Substitutions in a minibinder against a LysR substrate-binding domain

An arginine on a target helix sat in the middle of this site, with tyrosine, leucine and glutamate side chains from the binder gathered around it. The target was a LysR substrate-binding domain-containing protein from Alphaproteobacteria, and the binder was a 66-residue design with two helices joined by a loop. All structures and outcomes here came from computation, and no affinity was measured.

Target sequence: MTSALPFAGRLRLGVLPSIGPYLLPQVVQRLHGTLPDLRILVREENTRNLEDGLKTGRLDAIISTPEDHPNTIQKRLFNEKLWVAVATDDPLAGQAEIGPEALTGRRLLTLDRGHRLSRIVYALAAACGGVVSDDYEGTSLDSILLMAATGTGVAVLPELFARRQAIYREEVVVAPLRMVDAHRDIALLFPVGTDEEAGFAQLTEALRRAAASFGLQPLAG

Starting binder: NKEIIKELIKKAYPLLYIAENKRYQYGPKDGSYDYSDNPEEAKMYKFYDELVQEAEEILDILEELQ

Predicted structure:
């Protein structure tokens, strides 16, 4: 006698582009051993489009920032600090950690408005006297890194992307940003009233373990 | 003009961010529609939720004009 598969065997999962490519492969690998017949259909979207997908029922669950998705059940996964990337010849390149005073007067590079990352960067710029660049609206973190490598601005990056991708780029130097508010929580979120508690508990545990294996600060709840 | 629109956008983003964080601070954490025993928190949640919606609409208009 076999148990019914969680999610009726199929989960439509939305995820931030800064998270999906760097976290989900390990999660799928972990779940294959316990839920081999579960199909996870992944869509990478910005924060705003993830909200729309969840509200319209196109997505069953999302991995995103809890502040942007009211009226959801939220399983916290990890906290993600912000990092910066600069060209290798930038005066900041020699610093192991970047303080907010170093961003005064600097041009900050970020994603389009649909991402919460952009709103965080605008708030940091206002607090530290930096200026968000309006000359380039990046649609990807890789594009922002390429611009940072030219010396035209400072890229502000989430920790998972910095640890799994940006640190390996020879044309930039990356370092964590030392500011109290330079971070975000990442959570698994799904609609109120969803009757898949066991399935979401297994998914939550796999996500937390994968994040911890990459050195991210775990969250409970 | 376009320079004024760009300046308004730059100012509006931090305000939207603050409103979103305040909405979250006062909102239910488990997705429940039951408000806490504190009706002041319920009022603050509704206030900031409306503020977020208005700010998003303003930003949509500004970006179309950009």
């Amino acid at each position: 006698m076999t148990s019914a598969l969680p999610f009726a065997g199929r989960l439509r999962l939305g995820v931030l582009p800064s998270i999906g490519p760097y976290l989900l492969p390990q999660v799928v690998q972990r779940l294959h051993g316990t839920l081999p017949d579960l199909r996870i259909l992944v869509r990478e979207e910005n924060t705003r489009n993830l909200e729309d997908g969840l509200k319209t029922g196109r997505l069953d669950a999302i991995i995103s920032t809890p502040e942007d998705h009211p009226n959801t059940i939220q399983k916290r996964l990890f906290n993600e600090k912000l990092w910066v990337a600069v060209a290798t010849d930038d005066p900041l390149a020699g610093q192991a950690e970047i303080g907010p005073e170093a961003l005064t007067g600097r041009r900050l590079l970020t994603l389009d408005r649909g991402h919460r990352l952009s709103r965080i960067v605008y708030a940091l710029a206002a607090a530290c006297g930096g200026v968000v660049s309006d000359d380039y609206e990046g649609t990807s973190l890789d594009s922002i890194l390429l611009m940072a490598a030219t010396g035209t601005g400072v890229a502000v990056l989430p920790e998972l992307f910095a640890r799994r991708q940006a640190i390996y780029r020879e044309e930039v130097v990356v370092a964590p940003l030392r500011m109290v508010d330079a971070h975000r929580d990442i959570a698994l979120l799904f609609p109120v009233g969803t009757d898949e508690e066991a399935g979401f508990a297994q998914l939550t545990e796999a996500l937390r373990r994968a994040a911890a294996s990459f050195g991210l600060q775990p969250l409970a709840g | 003009n376009k320079e004024i629109i760009k300046e308004l956008i730059k100012k509006a983003y931090p305000l939207l961010y603050i409103a979103e964080n305040k909405r979250y601070q006062y909102g239910p954490k488990d997705g429940s529609y039951d408000y806490s025993d504190n009706p002041e928190e319920a009022k603050m949640y509704k206030f900031y939720d409306e503020l977020v919606q208005e700010a998003e609409e303003i930003l949509d208009i500004l970006e179309e004009l950009q």

That arginine, target Arg119, met Tyr13, Leu16, Tyr17 and Glu20 of the binder's first helix. Farther along that helix, Tyr24 lay against target Pro66 and Glu67, while Glu56, Asp60 and Glu63 of the binder's second helix paired with target Arg113. Each mutant was built from and compared with the parent, meaning the best design up to that point.

1. G31Y likely made the binder neither tighter nor looser than the parent, going by the prediction. Gly31 in the binder loop had only grazed target Thr72, Ile73 and Val192, whereas the tyrosine rested on Ile73. Target Asn71 gained a hydrogen bond from binder Tyr45 but lost contact with binder Tyr33, so the changes may have cancelled. Gly31 stayed.

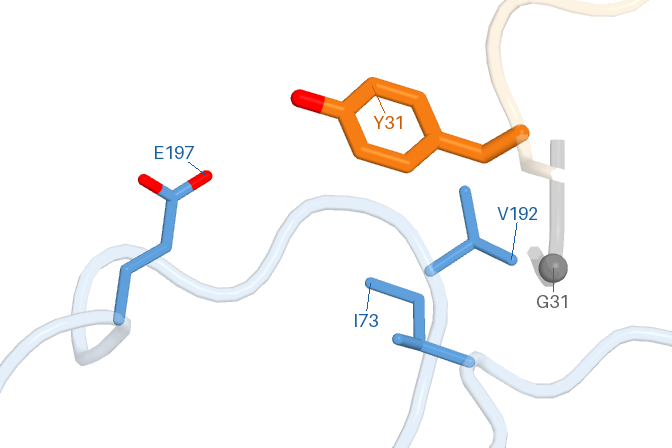
G31Y near target Ile73, Val192 and Glu197, with the old binder laid onto the new pose, the old side chain gray, the new one orange and target residues blue. These views use one predicted model apiece and draw its polar contacts as dashes; a bond that most other predictions lack is treated as absent in the text.

2. Under K10Q, the predicted affinity moved upward. The glutamine, on the first helix, kept the lysine's contact with target Tyr122 and added a hydrogen bond to the backbone of target Val132, which probably suited a neutral amide. Binder Lys6 also settled against target Asp134, and binder Glu56 paired with target Arg48. This mutant became the parent.

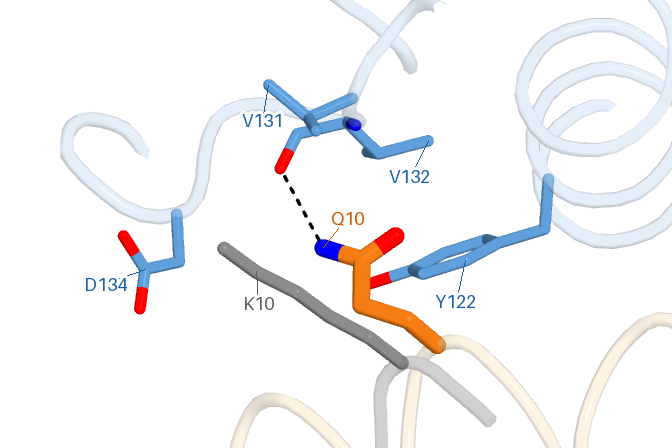
K10Q beside target Tyr122, Val131, Val132 and Asp134.

3. K6M/Y17D came out far worse than the parent in the calculation. The mutant could not be placed reliably on the target. In the parent, Lys6 had paired with target Asp134, and Tyr17 had covered target Arg116, Arg119, Ile120 and Ala123. A short, charged aspartate was probably a poor cover for that partly nonpolar patch, although neither substitution was tested alone.

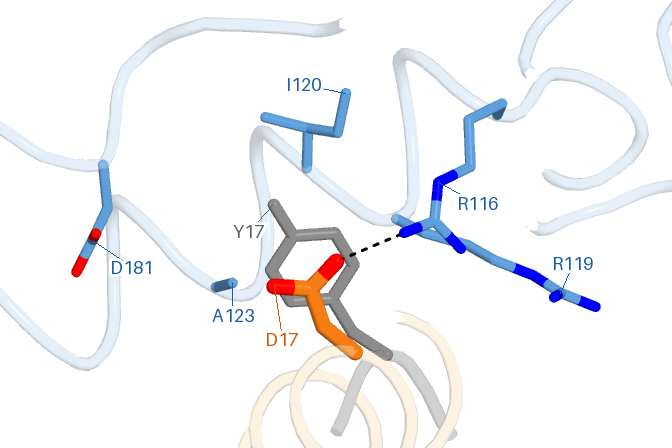
Y17D with target Arg116, Arg119, Ile120 and Ala123.

4. I9K/S32R was predicted to make a tighter binder than the parent. Binder Ile9 had hardly reached target Tyr122, but the lysine formed salt bridges with target Asp134 and Glu137. In the binder loop, Arg32 lay against target Ile73 where serine had lacked a steady partner, and both Tyr24 and the Gly31 backbone gained hydrogen bonds to target Gln74. Either substitution could have helped, and both were carried forward.

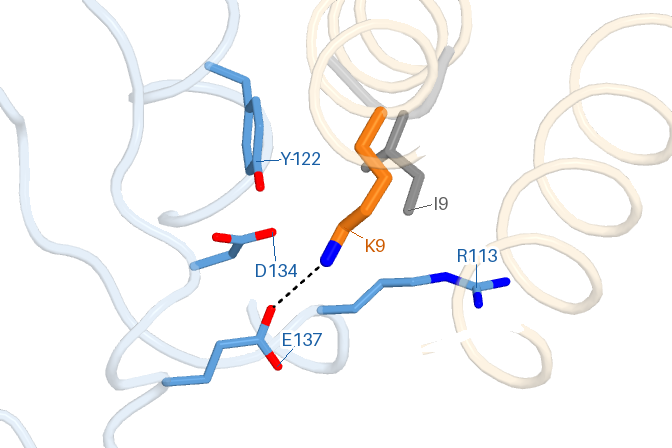
I9K among target Arg113, Tyr122, Asp134 and Glu137.

5. Under Y13W/P14W/L16E, the modelled affinity fell steeply. On the first helix, Trp13 retained target Arg113 but lost the tyrosine's contacts with Arg119 and Tyr122, and Trp14 retained target Ala123 but lost Tyr122. Binder Glu16 traded leucine's packing against target Arg119 for salt bridges to Arg48 and Arg119. Binder Gln10 also lost its bond to the target backbone, suggesting that the helix no longer seated properly.

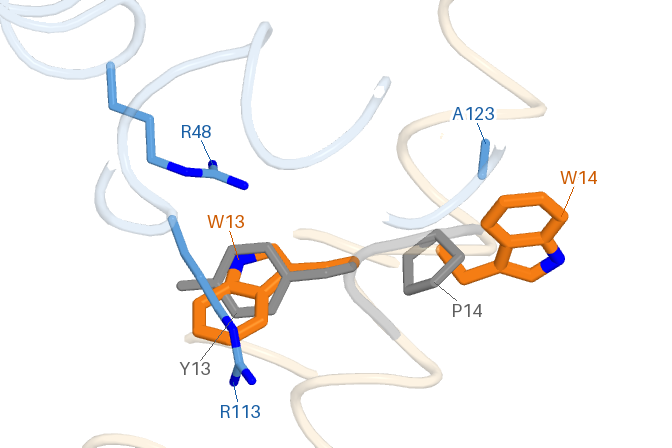
Y13W/P14W near target Arg48, Arg113 and Ala123, with the old binder laid onto the new pose.

6. L59V was computed to be about equivalent to the parent and was not kept. Leu59, on the second helix, had leaned on target Arg113, which the shorter valine only brushed. Salt bridges from binder Lys9 to target Glu137 and from binder Glu56 to target Arg48 also disappeared, so these contacts seemed dispensable here.

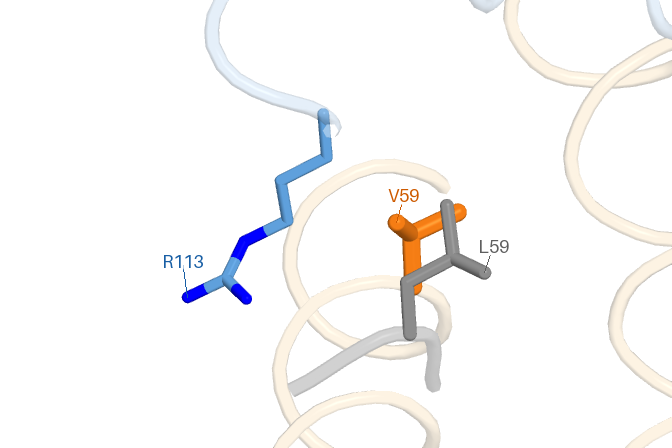
L59V next to target Arg113.

7. E20P/Y24F/G31F likely made a looser binder than the parent, according to the model. Binder Pro20 touched target Glu67 but gave up the glutamate's salt bridges to target Arg116 and Arg119. Binder Phe24 preserved the ring contacts while losing hydrogen bonds to target Gln74 and Arg76, and binder Phe31 exchanged the backbone bond with Gln74 for contact with target Thr72. Lost polar contacts and a proline within the helix were both plausible causes.

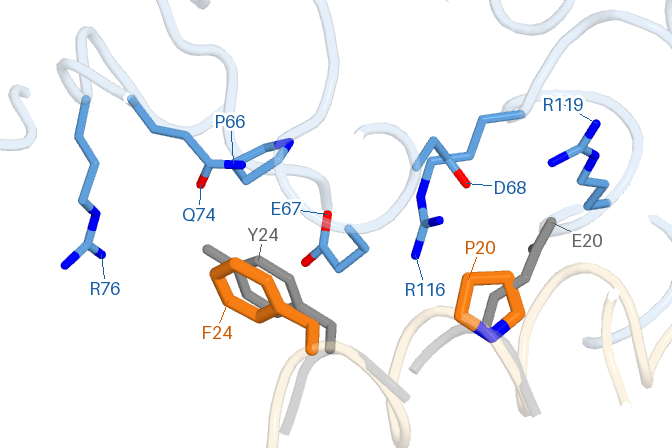
E20P/Y24F with target Pro66, Glu67, Gln74, Arg76, Arg116 and Arg119.

8. Under K6R/E20R/Y24D, the predicted affinity dropped sharply. No dependable binding geometry emerged. Judging from the parent, binder Arg20 would have faced target Arg116 and Arg119, and binder Asp24 would have replaced a ring with an acid beside target Glu67. Both suggested charge repulsion, though the milder change at position 6, near target Asp134, could not be cleared of blame.

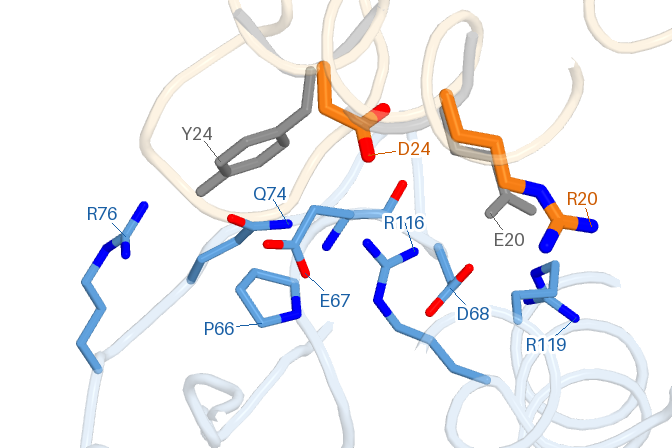
E20R/Y24D laid onto the parent's pose, near target Pro66, Glu67, Arg116 and Arg119.

9. P14M/Y17W/L59S ranked far below the parent in the prediction. The binder shifted, with Met14 and Trp17 meeting target Pro25 and Val28 instead of the helix around target Ala123, and Ser59 losing the leucine's contact with target Arg113. The larger side chains at 14 and 17 may not have fitted the original site.

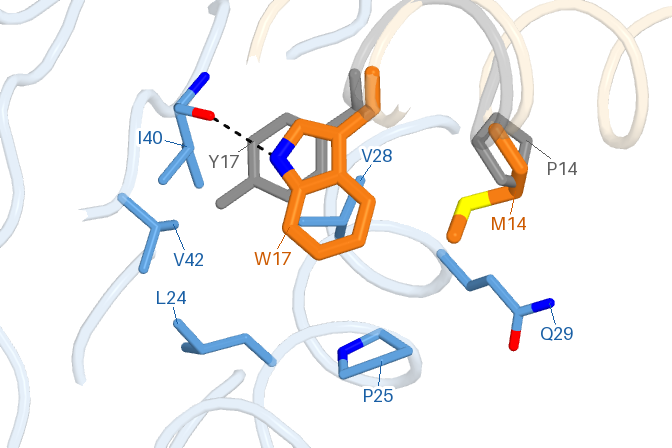
P14M/Y17W near target Leu24, Pro25, Val28, Gln29 and Ile40, with the old binder laid onto the new pose.

10. Y17Q/Y35R was expected to make a much looser binder than the parent. The modelling did not settle on a trustworthy complex. Tyr35 in the binder loop had made no lasting target contact, whereas Tyr17 had nestled among target Arg116, Arg119, Ile120 and Ala123. That made the missing ring at 17 the likelier cause, though an effect of Arg35 on the loop remained possible.

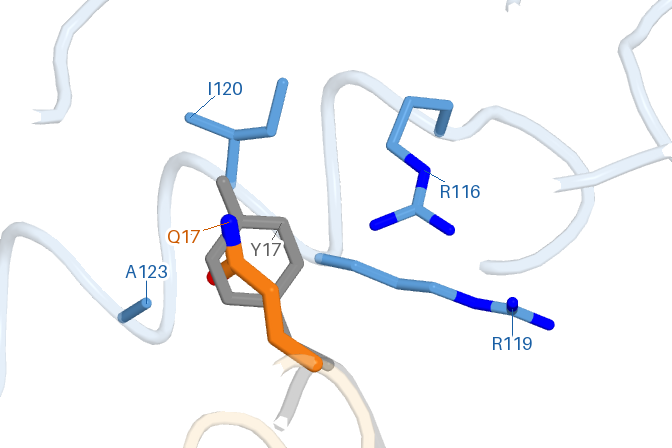
Y17Q with target Arg116, Arg119, Ile120 and Ala123.

11. Under P14A/Y24Q, the computed affinity moved far downward. The mutant's placement was too uncertain to read contacts from. Binder Pro14 had fitted against target Tyr122 and Ala123, and binder Tyr24 had combined ring packing with hydrogen bonds to target Gln74 and Arg76. Weakening both parts of the first helix together may have been too much.

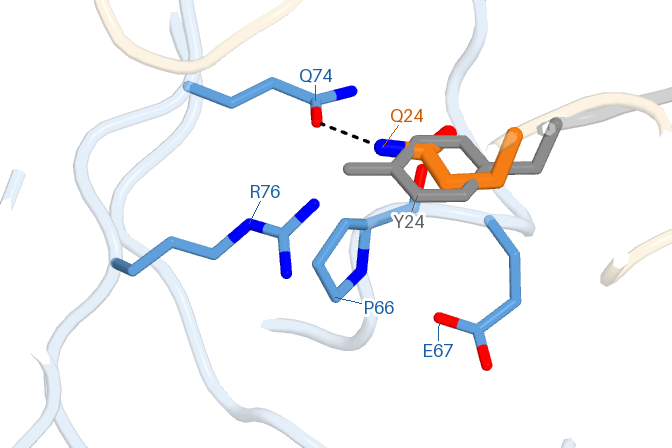
Y24Q with target Pro66, Glu67, Gln74 and Arg76.

12. K9Y/Y24Q was predicted to be far worse than the parent. Binder Tyr9 lay on target Tyr122, abandoning the lysine's salt bridges to target Asp134 and Glu137. Binder Gln24 still reached target Pro66, Glu67 and Gln74 but not Arg76, and binder Tyr33 drew away from target His69 and Gln74. Both mutants carrying Y24Q fared badly, which hinted that the ring mattered, but neither isolated it.

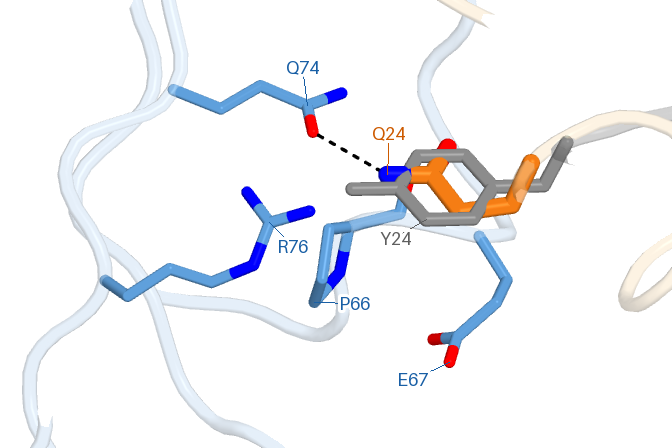
Y24Q beside target Pro66, Glu67, Gln74 and Arg76.

13. K6L/Y45R/D60Y likely loosened binding relative to the parent, as modelled. Binder Leu6 stayed against target Asp134, and binder Arg45 found a hydrogen bond to target Asn71. Binder Tyr60, however, only skimmed target Arg113, where the aspartate had made a salt bridge. That loss may have contributed, along with binder Tyr24 and Arg32 letting go of target Gln74 and Ile73, respectively.

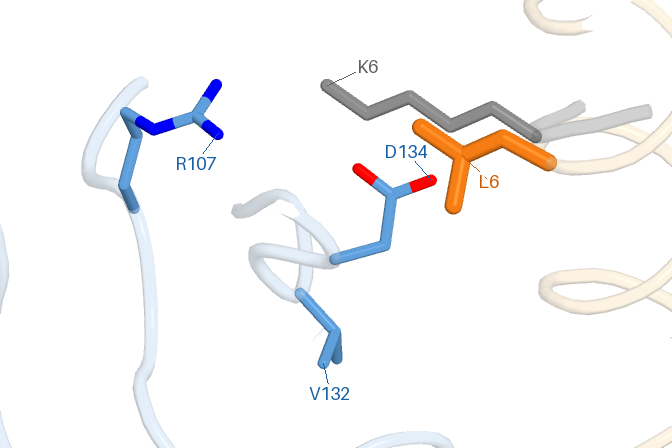
K6L near target Arg107, Val132 and Asp134.

14. Under R32D/Y33F, the predicted affinity declined. Binder Asp32 lost the arginine's contact with target Ile73. Binder Tyr33 had lain against target His69, Pro70 and Gln74 and paired its backbone with those of Asn71 and Thr72, but Phe33 scarcely reached Asn71. Since phenylalanine can make the same backbone bonds, the pair of substitutions probably displaced this stretch of loop.

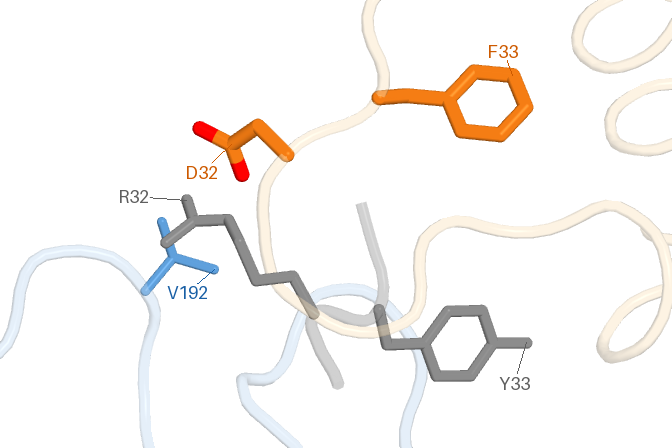
R32D/Y33F near target Val192, with the old binder laid onto the new pose.

15. G31Q/L59Y finished far behind the parent in the calculation. Binder Gln31 touched target Ile73 but lost the glycine's backbone bond with target Gln74, while binder Tyr59 stayed on target Arg113. Binder Tyr24 also lost Gln74, and binder Arg32 lost Ile73. Glycine may have become important once the loop paired with the target strand, which would explain why G31Y was tolerated earlier, but Tyr59 could have shared the cost.

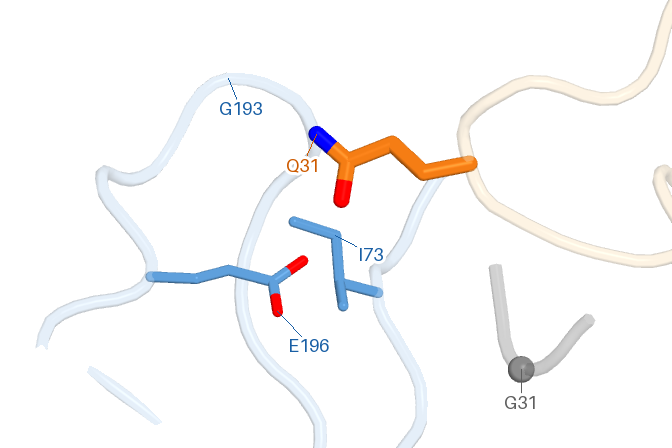
G31Q near target Ile73, Gly193 and Glu196, with the old binder laid onto the new pose.

16. K6F/D30N/Q66R was predicted to bind more tightly than the parent. Binder Phe6 removed a positive charge near target Arg107 and spread over target Val131, Val132 and Asp134. At the binder's C-terminus, Gln66 had only grazed Asp134, whereas Arg66 bonded to its backbone and formed salt bridges with it and target Glu137. Binder position 30 had no steady partner before or after, so the other substitutions were the likelier contributors. All three were carried forward.

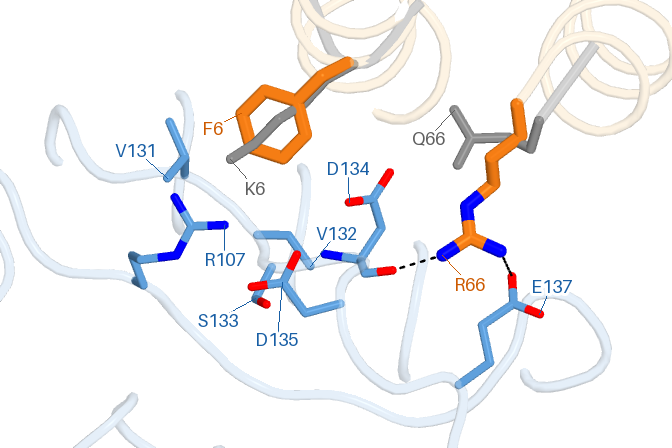
K6F/Q66R with target Arg107, Val131, Val132, Asp134 and Glu137.

17. Under N21E/E56D, the modelled affinity hardly moved, and the parent was retained. Binder Glu21 turned a hydrogen bond with target Arg116 into a salt bridge but sat close to target Glu67, where repulsion may have offset the gain. Binder Asp56 kept the glutamate's interactions with target Arg48 and Arg113 despite its shorter reach.

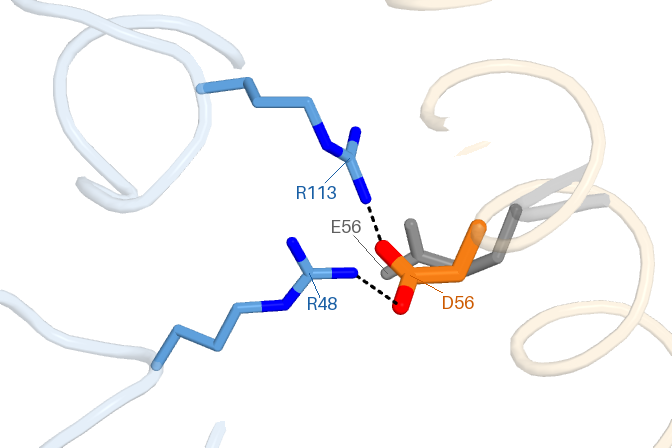
E56D with target Arg48 and Arg113.

18. D34H/R66Y came out about level with the parent in the prediction and was not adopted. Binder Asp34 had only brushed target Asn71 and Val192, and histidine found no lasting contact. Binder Tyr66 gave up the arginine's salt bridges but lay against target Asp134 and hydrogen bonded to it, which perhaps compensated.

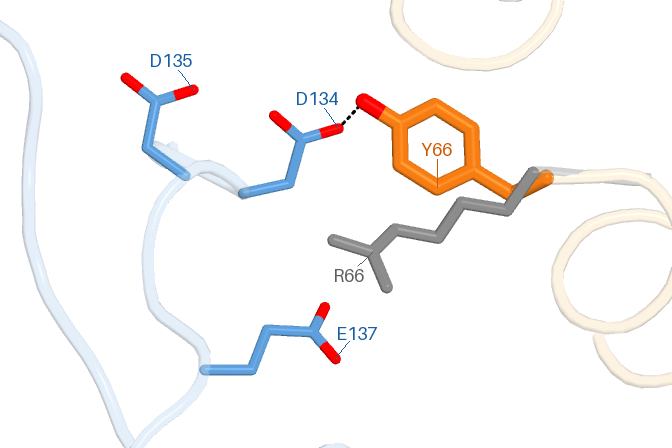
R66Y beside target Asp134, Asp135 and Glu137.

The best design was mutant 16, which carried K6F/I9K/K10Q/D30N/S32R/Q66R. It was predicted to be far better than the starting binder, and its interface was modelled with confidence.

Final binder: NKEIIFELKQKAYPLLYIAENKRYQYGPKNGRYDYSDNPEEAKMYKFYDELVQEAEEILDILEELR

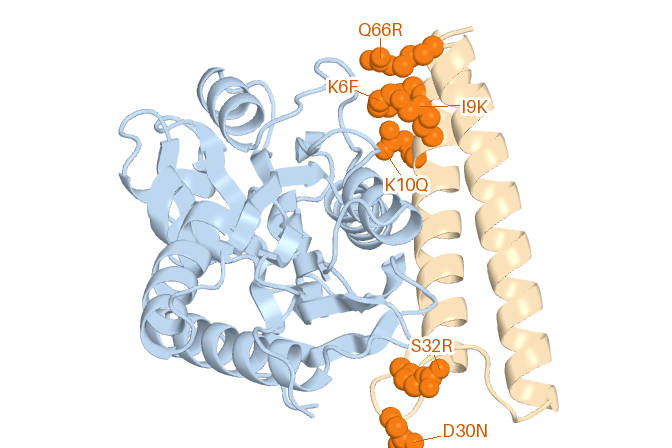
The whole final complex, with the target pale blue, the binder pale orange and side chains that differ from the start as orange spheres.

For this target, the predictions favored a first binder helix with Tyr13, a compact Pro14 and Tyr17 against the target helix from Arg116 to Ala123. They also favored an acid at binder position 20 facing target Arg116 and Arg119, and a tyrosine at 24 over target Pro66 and Glu67. In the binder loop, Gly31, Arg32 and Tyr33 followed the target from His69 to Gln74, while acids at binder positions 56 and 60 complemented target Arg113. Most of these preferences were inferred from combined substitutions.

The predicted gains clustered around target Val131 to Glu137. Glutamine at binder position 10 was the only one shown in isolation, and the others came in mutants with lysine at 9 or with phenylalanine at 6 and arginine at 66, where tyrosine also seemed acceptable. The predictions disfavored mutants that put smaller polar residues at 17 or 24, added bulk at 13, 14 or 17, removed the acid at 20 or 60, or pulled the loop away from the target strand.